# Designing a minibinder for a MaoC-like protein

The target is a MaoC-like domain-containing protein from Pseudomonadota, possibly a single domain of it. Its site combines helices, loops and a stretch of β-strand.

Target sequence: MQRTLDITQAMIDGYGRINGDNDIIHYDHDYAVQRGFRGTLLHGPHMTALAADLGARRYASDWLYRGKLHTKWIGPVCPGDTFVAALNEQGEIEAVSGGKTVMVGSASLAD

Starting minibinder, 81 residues: MDETIQKAFNFIDNFLAKYYAGGKPSKKDKKRFKKKVKKAAKVLAKYGVKIEVSDSIDPDGEYVLLIKITFPAGSTWSFEI

Structures and binding outcomes here are computed estimates that no experiment has checked. Each mutant is made from, and compared with, the best design so far, called the template.

## Helix 1 and the binder's strands

What does A17N/L66I/S75M, spanning helix 1 and strands 2 and 3, do to the starting design?

Prediction: The mutant is expected to be a stronger binder and becomes the template. Unlike the start, it has a reliably modeled placement. Binder Asn17 hydrogen-bonds to target His26. Binder Met75 rests against target Trp63, Leu64, Gly67 and Leu69 and pairs its backbone with Leu64, while binder Ile66 makes no lasting contact. The mutations arrive together, so none can take sole credit.

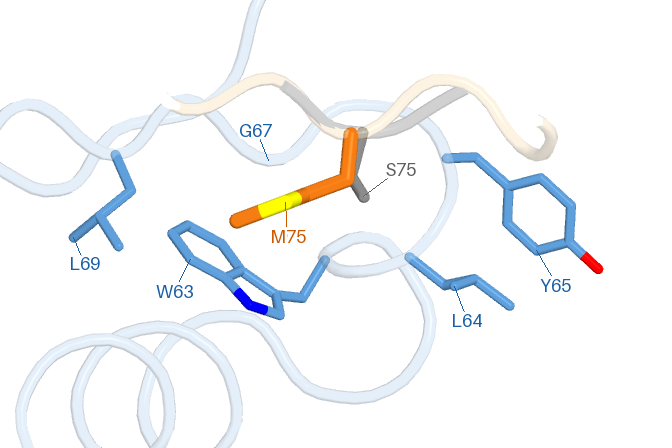
S75M is shown with the old side chain gray, the new one orange, and target Trp63, Leu64, Tyr65, Gly67 and Leu69 blue. Dashes in these pictures mark polar contacts in a single prediction; some don't hold up in repeat predictions, and the text doesn't count them.

## The start of strand 3

How does G74L fare?

Prediction: It underperforms badly in silico and is dropped. Binder Gly74 only grazes target Leu64, Tyr65 and Gly67, yet with leucine the binder has no dependable placement. A bulky side chain may not fit, or the backbone may need glycine's freedom to bend.

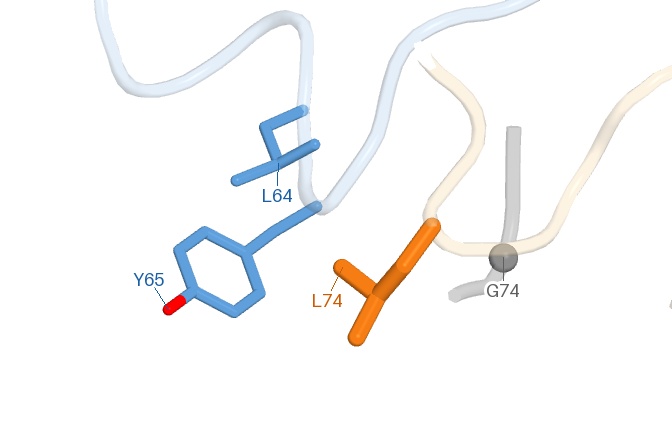
G74L appears beside target Leu64 and Tyr65.

What happens with G74Q/T76P/E80A, all in strand 3?

Prediction: This mutant is predicted to bind far more weakly, so the template stays. No convincing complex forms. In the template, binder Thr76 makes backbone hydrogen bonds with target Gly67 and Leu69, and binder Glu80 forms a salt bridge with target Lys72. Proline lacks the amide hydrogen used in strand pairing, alanine lacks the charge, and Gly74 is gone too. Any of these could contribute.

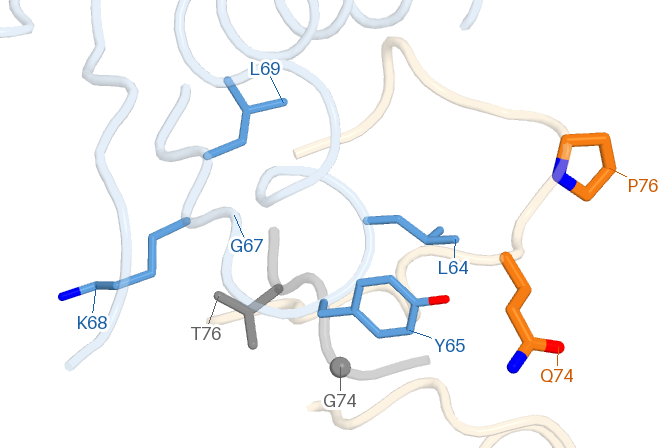
T76P and G74Q are laid onto the template's pose near target Leu64, Tyr65, Gly67, Lys68 and Leu69.

What is the effect of G74S?

Prediction: A much weaker binder is expected, and glycine stays. The light contact with target Leu64, Tyr65 and Gly67 again gives way to an uncertain placement. Serine is small and polar, so large size or greasiness alone seems not to explain this position's sensitivity.

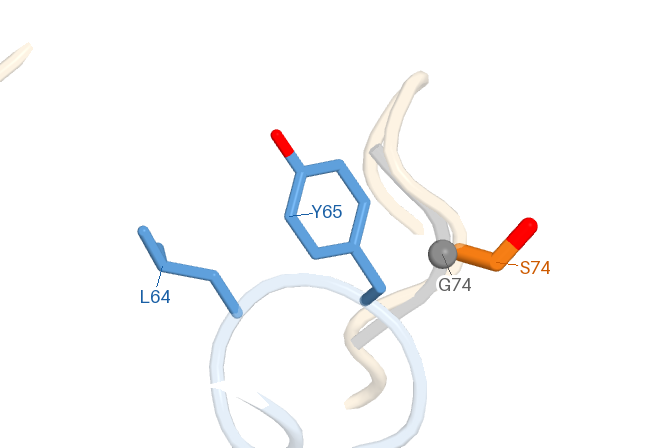
G74S is drawn with target Leu64 and Tyr65.

## Along helix 1

How does L16N compare with the template?

Prediction: It is predicted to bind far more tightly and is carried forward. Binder Leu16 only brushes target Trp73, whereas Asn16 settles against it. Binder Ile12 now also reaches Trp73, and the backbones of binder Asn17 and Lys18 hydrogen-bond to target Arg35. The smaller, polar side chain may let the helix seat better. That apparently outweighs binder Met75 leaving target Leu69 and binder Trp77 losing its hydrogen bond to target Thr71.

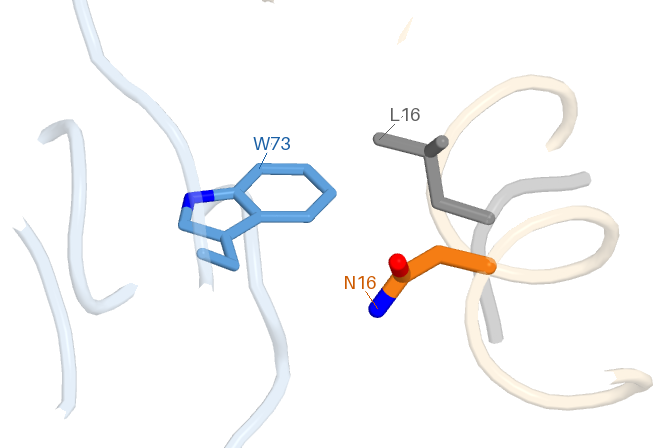
L16N is shown next to target Trp73.

What follows from F11L?

Prediction: The mutant outperforms the template in silico and replaces it. Neither phenylalanine nor leucine here touches the target consistently, but binder Gln6 gains a hydrogen bond to the backbone of target Ile18. The benefit may be indirect, perhaps through packing within the binder that adjusts the helix.

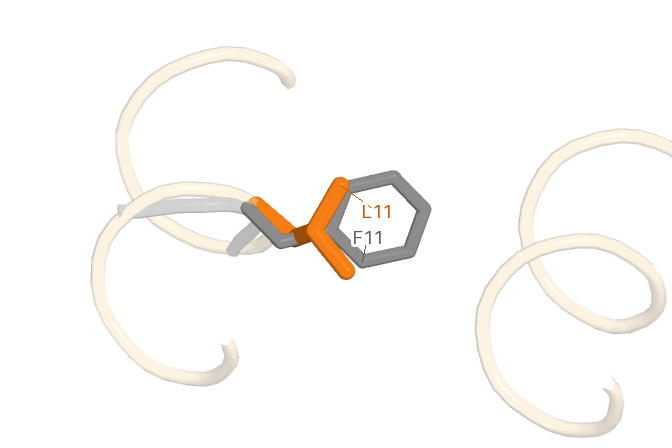
F11L is shown with no target residue near enough to draw.

What does D13T do?

Prediction: It is expected to make a far weaker binder and is not kept. Binder Asp13 lies near the like charge of target Asp21, but it hydrogen-bonds to target His26 and the Gly44 backbone and fits against His43 and Pro45. Thr13 keeps only the Pro45 contact, and binder Gln6 loses its bond to target Ile18. Aspartate's polar network seems worth more than relief from the repulsion.

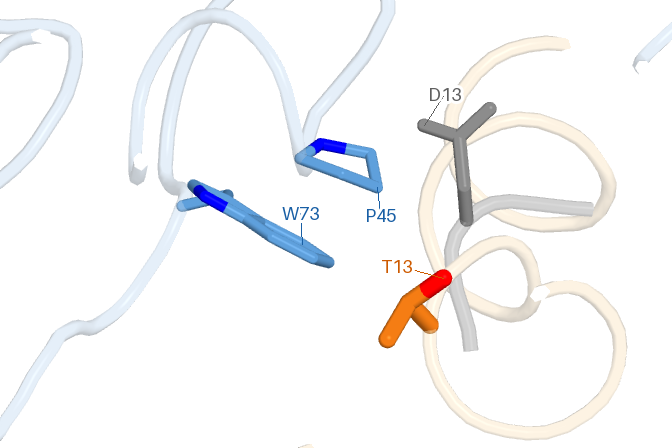
D13T is shown near target Pro45 and Trp73, with the old binder laid onto the new pose.

How does the design respond to F9P?

Prediction: It underperforms by a wide margin in silico, so Phe9 remains. Both residues touch target Pro45, but contacts shift along the helix. Although some new ones form, binder Gln6, Asp13 and Asn16 lose their respective links to target Ile18, His26 and Trp73. Proline cannot donate a helical backbone hydrogen bond and probably distorts this segment.

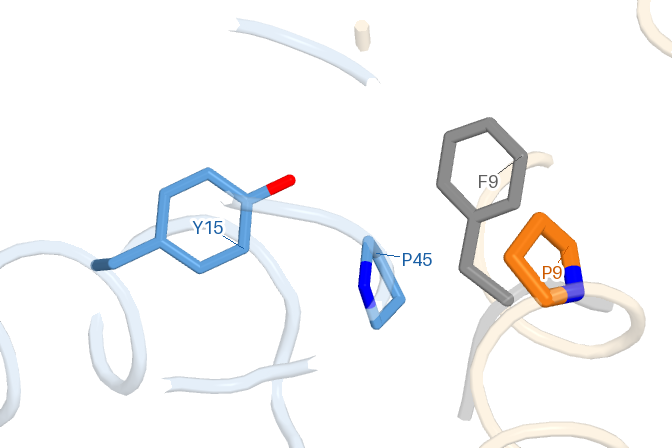
F9P appears with target Tyr15 and Pro45.

## Strand 3 and the loop after helix 1

Where does G74A leave the design?

Prediction: It is predicted to bind far more weakly, and the template is unchanged. Binder Ala74 skims target Leu64, Tyr65 and Gly67 just as glycine does. Binder Asn10 gains a hydrogen bond to target Asn19, while binder Gln6 loses its bond to target Ile18. These contacts hardly explain so large a drop. Since alanine, serine and leucine all fare poorly, the position may need a backbone shape that favors glycine.

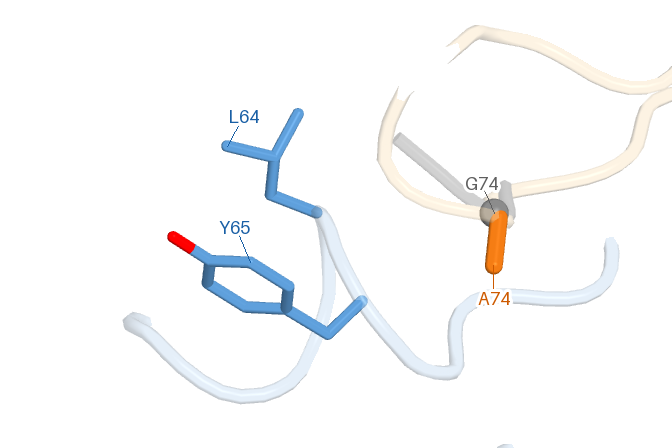
G74A is shown beside target Leu64 and Tyr65.

What comes of the loop mutation A21L?

Prediction: Modeled binding is about the same, and the template keeps alanine. Binder Ala21 lies against target Phe37, and leucine extends that contact to target Arg35. There seems to be room for a larger side chain, but extra contact brings no evident benefit.

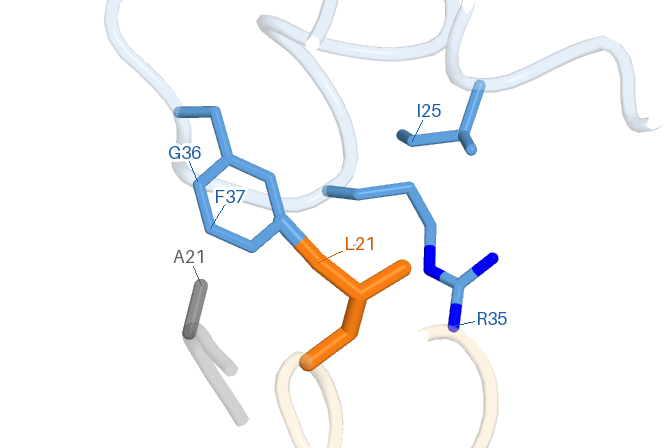
A21L is drawn with target Ile25, Arg35, Gly36 and Phe37.

How does S78K, in strand 3, perform?

Prediction: This mutant is predicted to bind more tightly and becomes the template. Backbone pairing with target Leu69 and Thr71 persists. Where serine hydrogen-bonds to target His70, lysine lies against it. Lysine's long hydrocarbon stem may cover the ring more usefully, and no salt bridge appears for its charged tip.

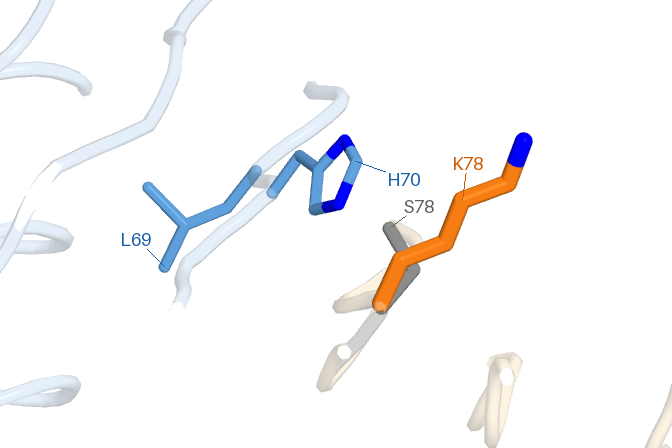
S78K appears alongside target Leu69 and His70.

What is the result of F9L/A21L/T76I, spread over helix, loop and strand?

Prediction: A weaker binder is expected, and none of the mutations is kept. Binder Leu9 still touches target Pro45, binder Leu21 adds target Arg35, and binder Ile76 keeps its backbone pairing while reaching target Lys68. The salt bridge from binder Asp58 to target Lys72 disappears. A21L alone is neutral on the previous template, which points toward F9L or T76I without separating them.

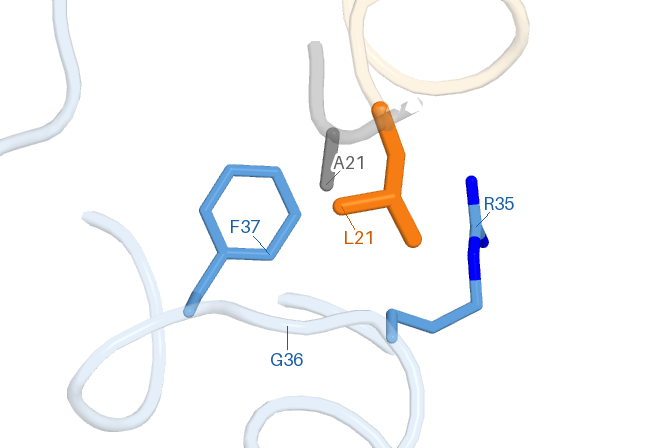
A21L is shown with target Arg35, Gly36 and Phe37.

How does A21V/D58N/E80P, in the loop and strands 1 and 3, turn out?

Prediction: It underperforms severely in silico and is discarded. The binder no longer has a trustworthy placement. In the template, binder Ala21 touches target Gly36 and Phe37, binder Asp58 and Glu80 form salt bridges with target Lys72, and Glu80 also bonds to target His70 and the Thr71 backbone. Losing the charges and putting proline in a paired strand are plausible causes, though valine's share is unknown.

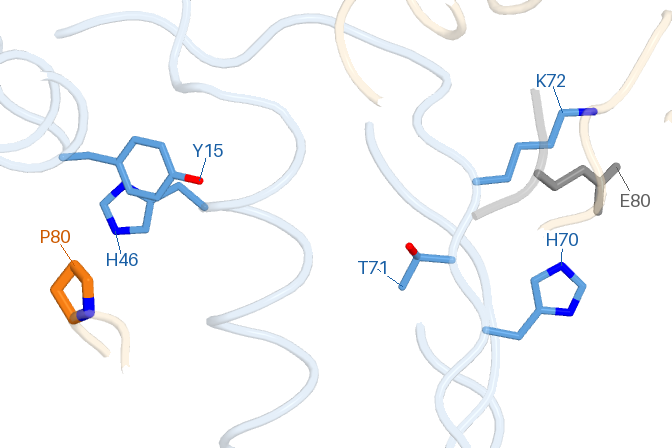
E80P is laid onto the template's pose near target His70, Thr71 and Lys72.

What does I12L/W77Q/K78V, in helix 1 and strand 3, bring?

Prediction: The mutant is predicted to bind much more weakly, so the template holds. Binder Leu12 and Val78 preserve their predecessors' contacts. Binder Trp77, however, spans target Thr48, Ala49, Ala52 and Leu69, and glutamine reaches only Leu69. Removing a broad ring from this mostly nonpolar patch is a likely cause, though not an isolated one. The salt bridge between binder Asp58 and target Lys72 is among the other losses.

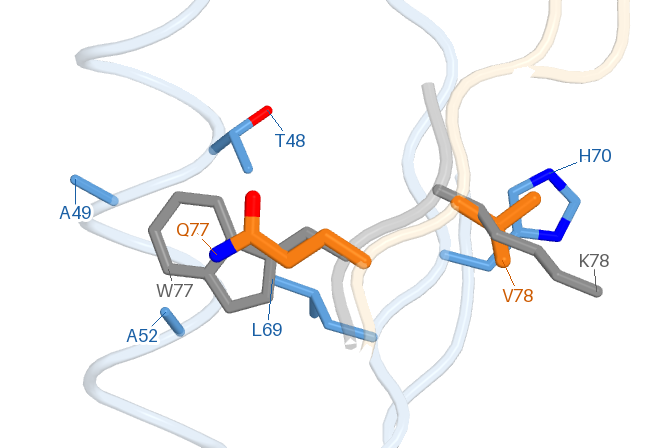
K78V and W77Q are drawn with target Thr48, Ala49, Ala52, Leu69 and His70.

## Either end of helix 1

What happens with Q6N, early in the helix?

Prediction: It is expected to be a weaker binder, and Gln6 is retained. Asparagine still touches and hydrogen-bonds to target Asn19 but loses the bond to the Ile18 backbone, probably because it is one methylene shorter. New contacts between binder Tyr20 and target Ile74 apparently do not compensate.

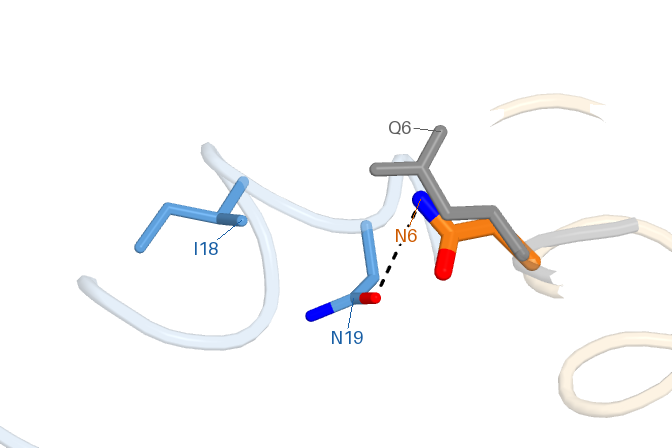
Q6N is shown beside target Ile18 and Asn19.

How does Y20L, in the loop after the helix, compare?

Prediction: It underperforms greatly in silico and is set aside. Binder Tyr20 has only glancing contact with target Arg35 and Phe37, while leucine presses against target Phe37, Ile74 and Gly75. Meanwhile binder Asn17 loses its hydrogen bonds to target Asp23 and Arg35, and binder Gln6 its bond to target Ile18. The new packing may pull the helix away from its polar partners.

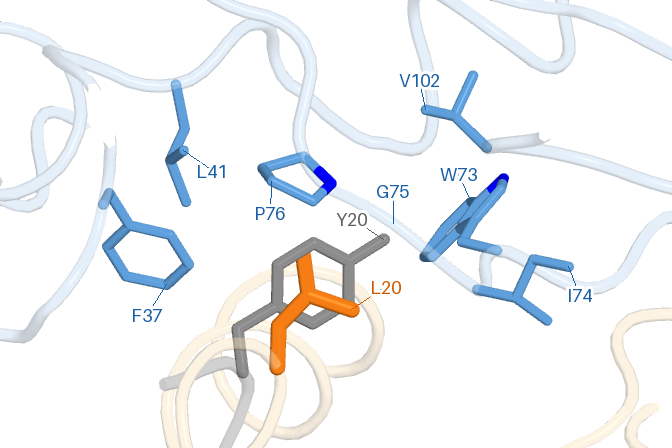
Y20L appears among target residues including Phe37, Trp73, Ile74 and Gly75.

## The whole interface

The best design is the template reached with S78K. It carries F11L/L16N/A17N/L66I/S75M/S78K, has a confidently modeled interface, and is predicted to bind far more tightly than the start.

Final sequence: MDETIQKAFNLIDNFNNKYYAGGKPSKKDKKRFKKKVKKAAKVLAKYGVKIEVSDSIDPDGEYVLIIKITFPAGMTWKFEI

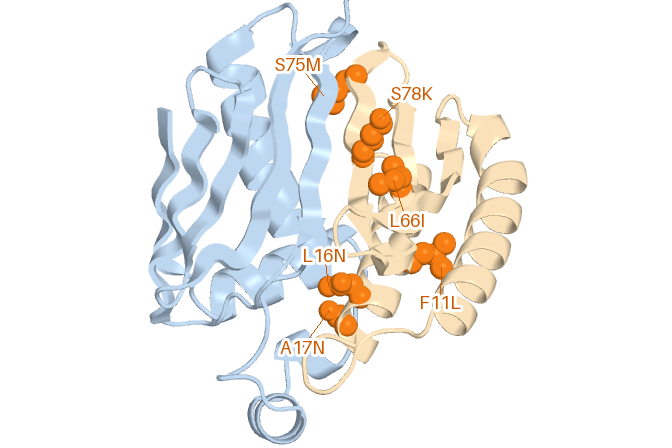
The final complex shows the target in pale blue and the binder in pale orange, with side chains that differ from the start as orange spheres.

The predictions favor a binder that offers this target a largely polar helix face and a pairing strand. On the helix, they favor a long amide at Gln6 for target Ile18 and Asn19, a carboxylate at Asp13 for target His26 and Gly44, a compact amide at Asn16 against target Trp73, and leucine over phenylalanine at position 11. Binder Asn17 adds hydrogen bonds to target Asp23 and His26.

On strand 3, the backbones of binder Thr76, Lys78 and Glu80 pair with target Gly67, Leu69 and Thr71. Binder Met75 and Trp77 supply large nonpolar side chains, Lys78 lays a long one against target His70, and the binder's acidic Asp58 and Glu80 meet target Lys72. Among these, only Lys78 is tested alone.

The predictions argue against replacing binder Gly74, putting proline in the helix or paired strand, and trading the helix's hydrogen bonds for extra packing, as Y20L does.